Fitting a nanobody to a small antitoxin

A phenylalanine sits at the very tip of the target chain, its ring exposed at the end of an acidic tail. The target is a ribbon-helix-helix domain protein from Bacillota, the antitoxin component of a toxin-antitoxin system. The structures and binding outcomes here are all in silico predictions, judged from a modelled interface and never measured.

Target sequence: MMEAIYTFNGKDITMNVCLQIRAVVNIIQEQLNLSFEDAMLEFYRSETYKTLQQTENALWAESPEFITDMFFAEREGREF

Starting nanobody: QVQLQESGGGLVQAGGSLRLSCAASGTISSKTRYGWYRQAPGKERELVAGITSDGTTLYADSVKSRFTISRDNAKNTVYLQMNSLKPEDTAVYYCAAFVWRGGLDVYWGQGTQVTVSS

Folding the sequences together gives this model.
Amino acid sequence: MMEAIYTFNGKDITMNVCLQIRAVVNIIQEQLNLSFEDAMLEFYRSETYKTLQQTENALWAESPEFITDMFFAEREGREF
Amino acid sequence: QVQLQESGGGLVQAGGSLRLSCAASGTISSKTRYGWYRQAPGKERELVAGITSDGTTLYADSVKSRFTISRDNAKNTVYLQMNSLKPEDTAVYYCAAFVWRGGLDVYWGQGTQVTVSS
């Protein structure tokens, strides 16, 4: 499902989610030495990204470092 | 596998207080996130409060300032302090745990009844 708007408890949190995506992609870009576009594609493909979009679980409220660690744990097949 | 057990529900007069507990066991960690949900008769289950791994709290507008969610990672227990209770708070309250293991796993308790009489 493609969501143009993110909500939590009836509140528009689209900016919060977008800022988190940007922050996480920047960290991925640095750590994998990728272009921004390639880092974005890596993240968008991940289960971590899908989980971030499901705003009811409150992942969007965690730090960018927490979300990025989840992404790398997934990528590396290790427990988070 | 994760098991959740809610406790602390009951009958209380409007204006009163209750404290719910949710004891988690099984394959959980300090990175587990929790939430309290409720379902009143004839209504959909709704989020009441959530708490992130670092302790950030989120509340439904209807309970803000009256309810407080907290967690004790050493005991793997999550709490919901409910103050200034109103009849519209009457519902079955469910604890949920959000566990990441290559995908999101969500676990639910069996629920505890809270009844607020006028």
């Amino acid at each position: 499902m493609m969501e143009a708007i993110y909500t939590f408890n009836g509140k528009d949190i689209t900016m919060n989610v977008c800022l988190q995506i940007r922050a996480v992609v920047n960290i991925i870009q640095e750590q994998l030495n990728l272009s921004f576009e390639d880092a974005m594609l890596e993240f968008y493909r991940s289960e971590t990204y899908k989980t971030l979009q499901q705003t009811e679980n409150a992942l969007w409220a965690e730090s960018p470092e927490f979300i990025t660690d989840m992404f790398f744990a997934e990528r590396e097949g290790r427990e988070f | 596998q994760v098991q959740l057990q809610e406790s602390g529900g009951g009958l209380v007069q409007a204006g009163g207080s209750l404290r719910l507990s949710c004891a988690a066991s099984g394959t959980i960690s300090s990175k587990t996130r929790y939430g309290w949900y409720r379902q009143a008769p004839g209504k959909e289950r709704e989020l009441v409060a959530g708490i992130t791994s670092d302790g950030t709290t989120l509340y439904a507008d209807s309970v803000k300032s009256r309810f407080t969610i907290s967690r004790d990672n050493a005991k793997n227990t999550v709490y919901l302090q409910m103050n200034s209770l109103k009849p519209e708070d009457t519902a079955v309250y469910y604890c949920a745990a959000f566990v990441w293991r290559g995908g999101l796993d969500v676990y639910w308790g069996q629920g505890t009844q809270v009844t607020v009489s006028s």

Residues are numbered sequentially along each chain, without an antibody numbering scheme. Each design was made from the best one so far, called the parent, and compared with it.

K31L+S53F was predicted to bind more weakly, and no reliable placement emerged. The binder's K31, in CDR1, had lain against target F66 and F80 and formed a salt bridge with D69. Its S53, in CDR2, had hydrogen-bonded to target E62 through backbone and side chain. Both polar side chains became greasy, so neither could be blamed alone.

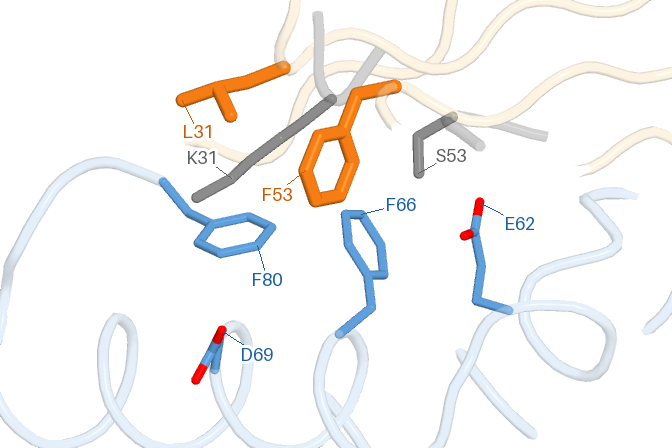
K31L and S53F near target E62, F66, D69 and F80, with old side chains gray, new ones orange and target residues blue. The close-ups each come from a single predicted structure, whose polar contacts are dashed; some don't hold up in repeat predictions, and the text doesn't count them.

R33H+S53R+W100A was a far poorer predicted binder, also without a trustworthy pose. In CDR1, R33 had hydrogen-bonded to the backbone of target N57. In CDR3, W100 had filled a patch formed by target E47, T48, T51, M70, E74 and F80. Alanine could hardly cover that surface, though the other changes may have hurt too.

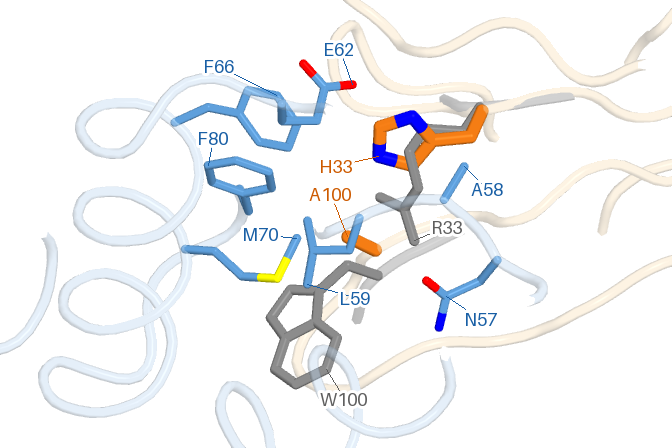
R33H and W100A laid onto the parent's pose, near target N57, E62, M70 and F80.

W100Y left predicted binding about the same. Tyrosine kept target T51, M70 and F80 while giving up E47, T48 and E74, suggesting that a smaller ring could serve here. The parent stayed.

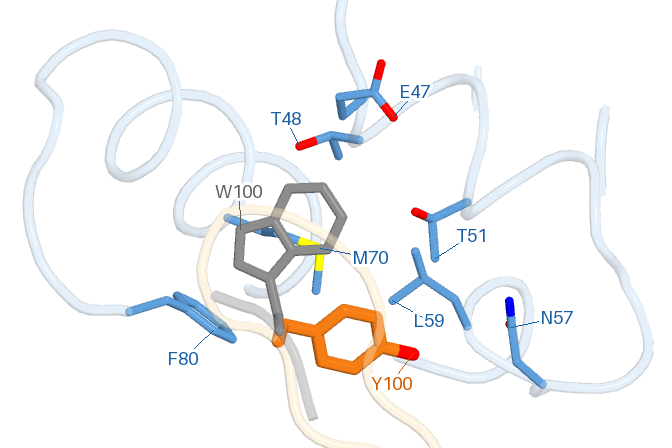
W100Y among target E47, T48, T51, M70 and F80.

S29N+L58F was predicted to bind far more tightly and became the parent. In CDR1, S29 had only grazed target F80, whereas asparagine hydrogen-bonded to its backbone. In CDR2, L58 had touched target F8, W60 and A61, while phenylalanine met F8 and A58. A ring beside F8 plausibly fitted better, but this design could not separate the two changes.

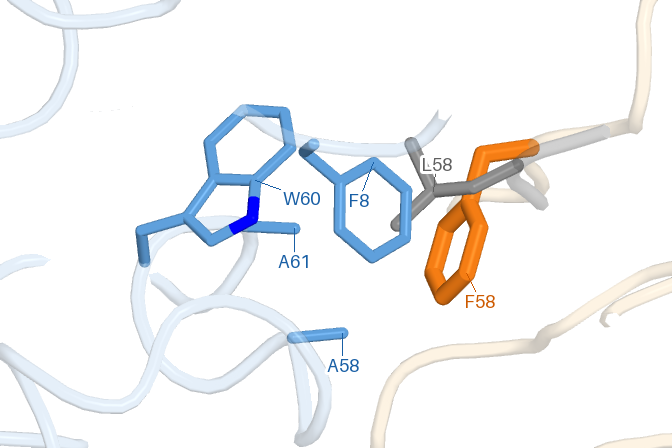
L58F beside target F8, A58, W60 and A61.

T52L made no real difference to predicted binding and was set aside. Leucine rested on target A61 and E62, as this CDR2 threonine had. The salt bridge from binder K31 to target D69 disappeared, hinting that it was dispensable.

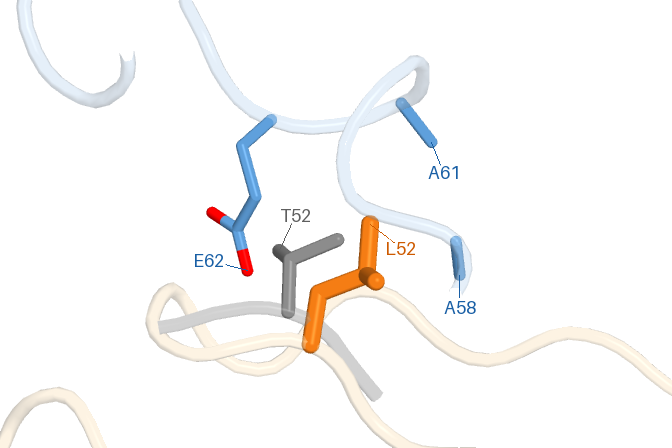
T52L next to target A58, A61 and E62.

With R33I, the nanobody was predicted to bind far more weakly and could not be placed reliably. Arginine had stretched along target L59, E62 and F66 and hydrogen-bonded to the N57 backbone. Isoleucine, short and nonpolar, presumably could supply neither the reach nor the bond.

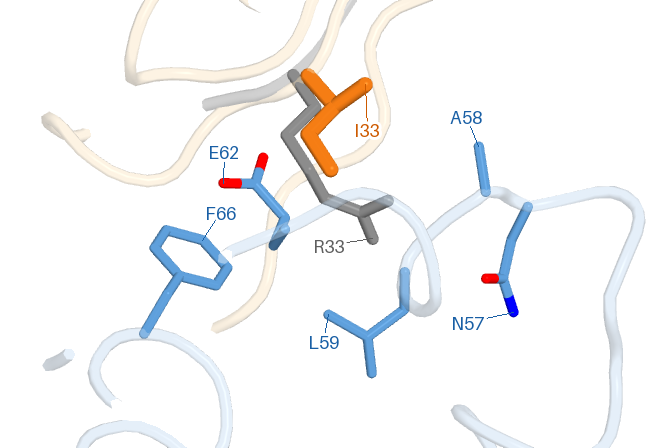
R33I laid onto the parent's pose, near target N57, L59, E62 and F66.

K31M+F98T+W100L gave a much poorer predicted binder with an uncertain pose. It removed the charge facing target D69, the CDR3 ring against N57 and the large ring beside M70 and F80. Lost aromatic surface was a likely cause, though no change was isolated.

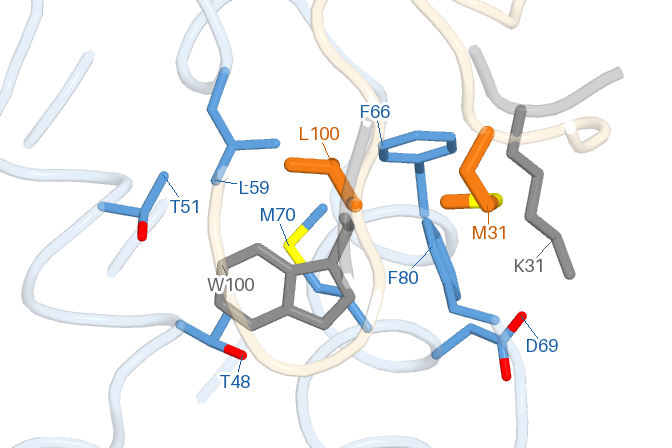
W100L and K31M laid onto the parent's pose, near target F66, D69, M70 and F80.

For N29A+T52I, predicted binding held level, and the parent stayed. Alanine gave up the hydrogen bond to target F80, while isoleucine kept threonine's contacts with A61 and E62. That bond therefore looked optional, pointing to L58F as the likelier source of the earlier gain.

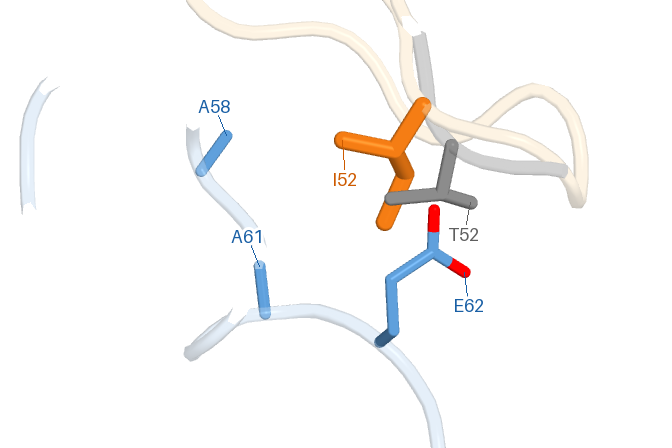
T52I against target A58, A61 and E62.

T52S+W100Y was predicted to bind far more weakly. Serine lost target A61 and only brushed E62, and tyrosine held just M70 and F80. Binder S53 also lost its backbone hydrogen bond to target E62, although R33 gained a salt bridge there. Since W100Y had been neutral on the starting design, the shrunken side chain at 52 was the stronger suspect.

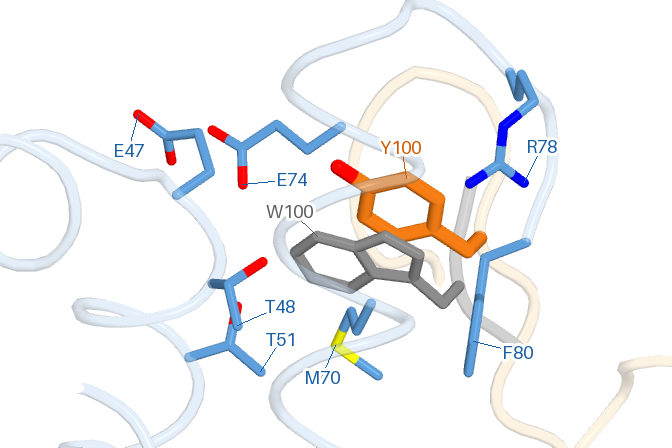
W100Y near target T51, M70, E74 and F80.

W100F alone was a poorer predicted binder. The ring kept target T51, M70 and F80 but left E47, T48 and E74 for N57, L59 and F66. Binder R33 lost touch with target L59 and E62, so the relocated ring may have displaced it.

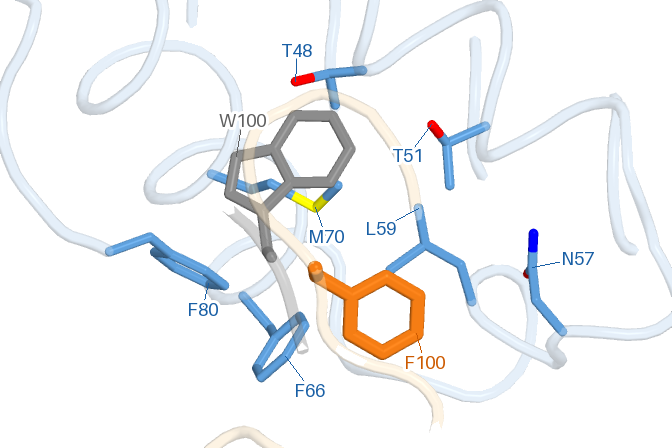
W100F among target T51, N57, L59, F66, M70 and F80.

F58L+W100Y was predicted to bind much more weakly. Tyrosine stayed against target M70 and F80 and hydrogen-bonded to T48 and E74. Leucine returned to target W60 and A61 while keeping F8 and A58, and binder Y59 lost its backbone bond to target N9. The new contacts did not compensate, again suggesting that the ring at 58 mattered.

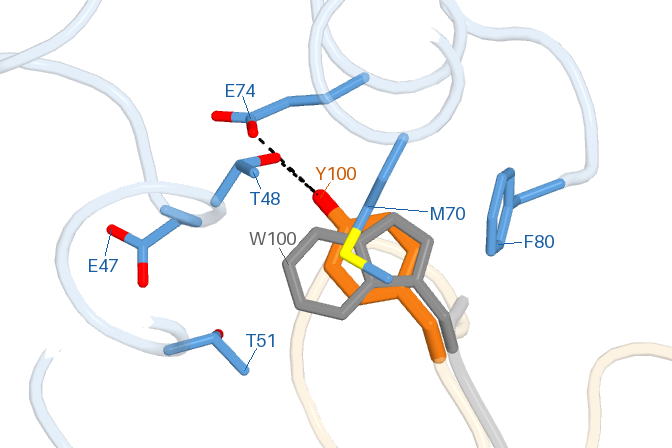
W100Y near target T48, M70, E74 and F80.

T52L+W100F+V106S was predicted to bind more tightly and became the parent. Leucine kept target A61 and E62, and this time F100 stayed where tryptophan had been, against E47, T48, M70, E74 and F80. In the binder's framework, Y37 and R45 engaged target E56, the latter through a salt bridge. Position 106, in CDR3, had no steady target contact before or after. T52L alone had been neutral and W100F unfavorable, so the gain apparently came from V106S or the combination.

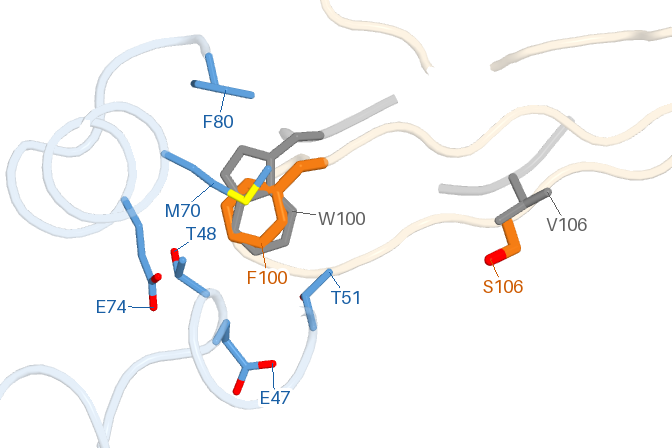
W100F and V106S, with target E47, T48, T51, M70, E74 and F80.

K31R+G103L made a far poorer predicted binder. Arginine kept target F66 and F80 but not the D69 salt bridge. In CDR3, leucine pressed on target E47, which glycine had scarcely reached, while binder F100 lost E47 and T48. The added bulk may have crowded the loop, though arginine could share the blame.

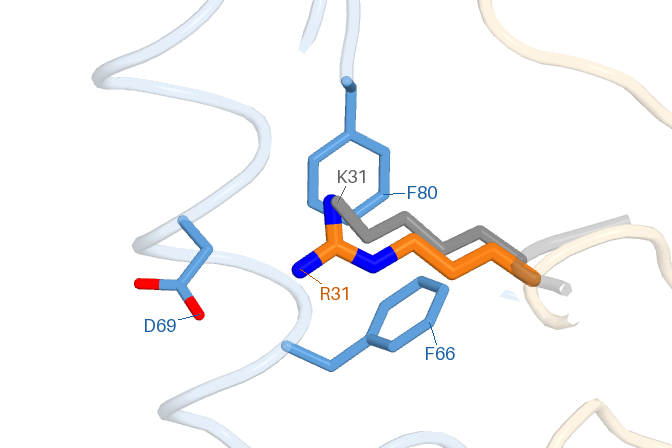
K31R beside target F66, D69 and F80.

R33L+F98W was predicted to bind far more weakly, and the pose shifted. Leucine lost the hydrogen bond to target N57 and only skimmed arginine's former neighbors. Tryptophan reached target E56 as well as N57, but binder Y37 and R45 lost contacts with E56. The result echoed R33I, although the bulkier ring may have contributed.

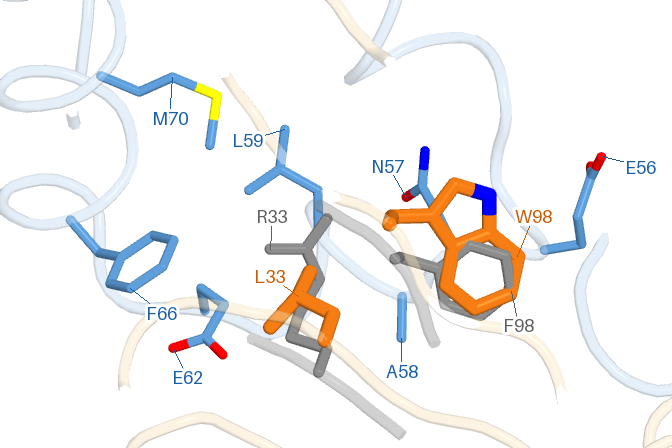
R33L and F98W near target E56, N57, L59, E62 and F66.

D105K was a better predicted binder and was carried forward. Neither side chain at this CDR3 position touched the target steadily, though binder F98 gained contact with target E56. The contacts explained little. Reversing a negative charge may have suited the acidic target, or altered the loop's shape.

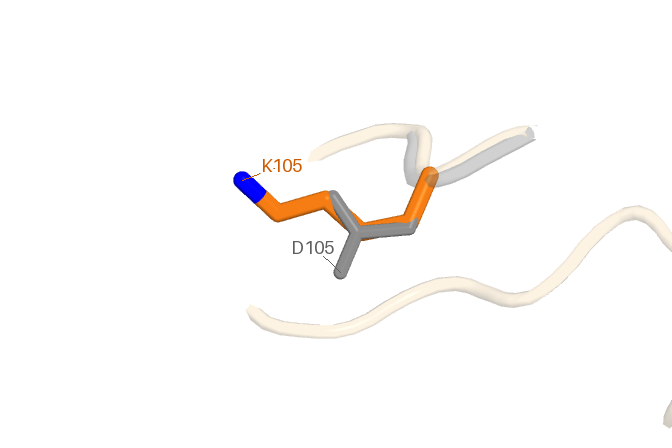
D105K, with no target residue close enough to be drawn.

S53G was predicted to bind far more weakly, leaving no dependable pose. Serine had touched target F66 and held E62 through both side chain and backbone. Glycine removed the hydroxyl and probably loosened the loop, a small change with a large effect.

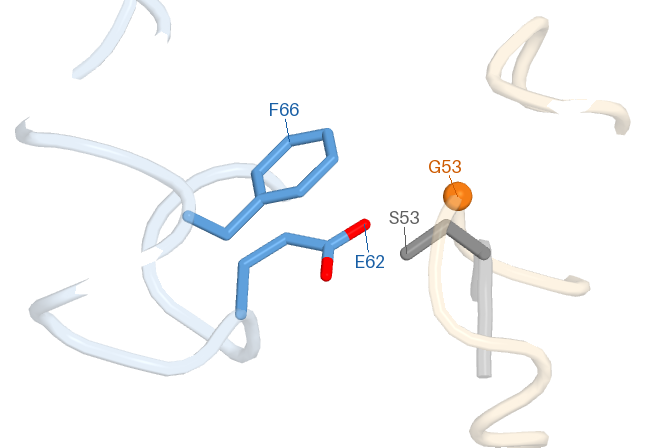
S53G near target E62 and F66.

R33K+F100E+L104P was a much poorer predicted binder, with no credible placement. Lysine replaced the arginine bonded to target N57, glutamate brought negative charge to the patch bordered by E47 and E74, and proline replaced a CDR3 leucine lying on T51 and N57. Any of these could have been responsible.

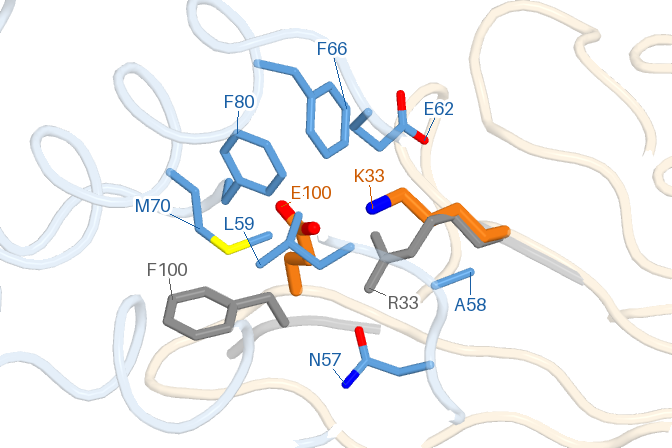
R33K and F100E laid onto the parent's pose, near target N57, E62, M70 and F80.

With L104I, predicted binding was far weaker. Isoleucine kept target T51 but lost N57. Binder R33 also lost a hydrogen bond to N57 and its contact with target L59, and binder Y37 left target E56. Moving the branch nearer the backbone seemed enough to unsettle this region.

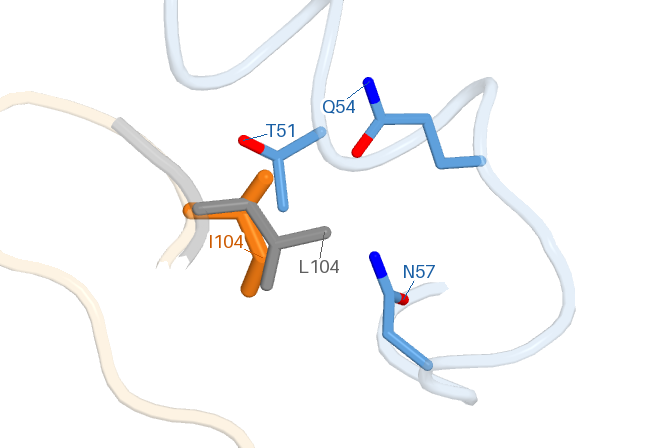
L104I beside target T51, Q54 and N57.

The best design overall was the one that added D105K, carrying S29N+T52L+L58F+W100F+D105K+V106S. It was predicted to bind far more tightly than the start, with a confidently modelled interface.

Final nanobody: QVQLQESGGGLVQAGGSLRLSCAASGTINSKTRYGWYRQAPGKERELVAGILSDGTTFYADSVKSRFTISRDNAKNTVYLQMNSLKPEDTAVYYCAAFVFRGGLKSYWGQGTQVTVSS

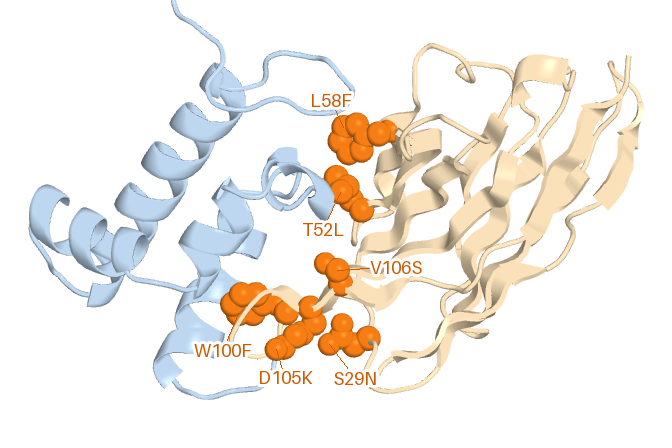
The final complex, with the target pale blue, the binder pale orange and side chains that differ from the start as orange spheres.

For this target, the predictions favored a polar center flanked by aromatic rings. Binder R33 supplied length and hydrogen bonds to target N57, S53 a small hydroxyl for E62, and L104 the right shape for T51 and N57. On one side, phenylalanine at binder position 58 met target F8. On the other, position 100 wanted a ring against target M70 and F80, with the best ring depending on the other changes present. Threonine, leucine and isoleucine all served at binder position 52, and lysine was favored over aspartate at 105. Around the rim, binder R45, D61 and R101 formed salt bridges with target E56, K11 and E79, respectively, though these positions were never varied.

The predictions argued against a greasy side chain at binder position 33, glycine at 53 and isoleucine at 104. Less certainly, because other changes came with them, they disfavored serine at 52, a nonaromatic residue at 100 and added bulk at 103.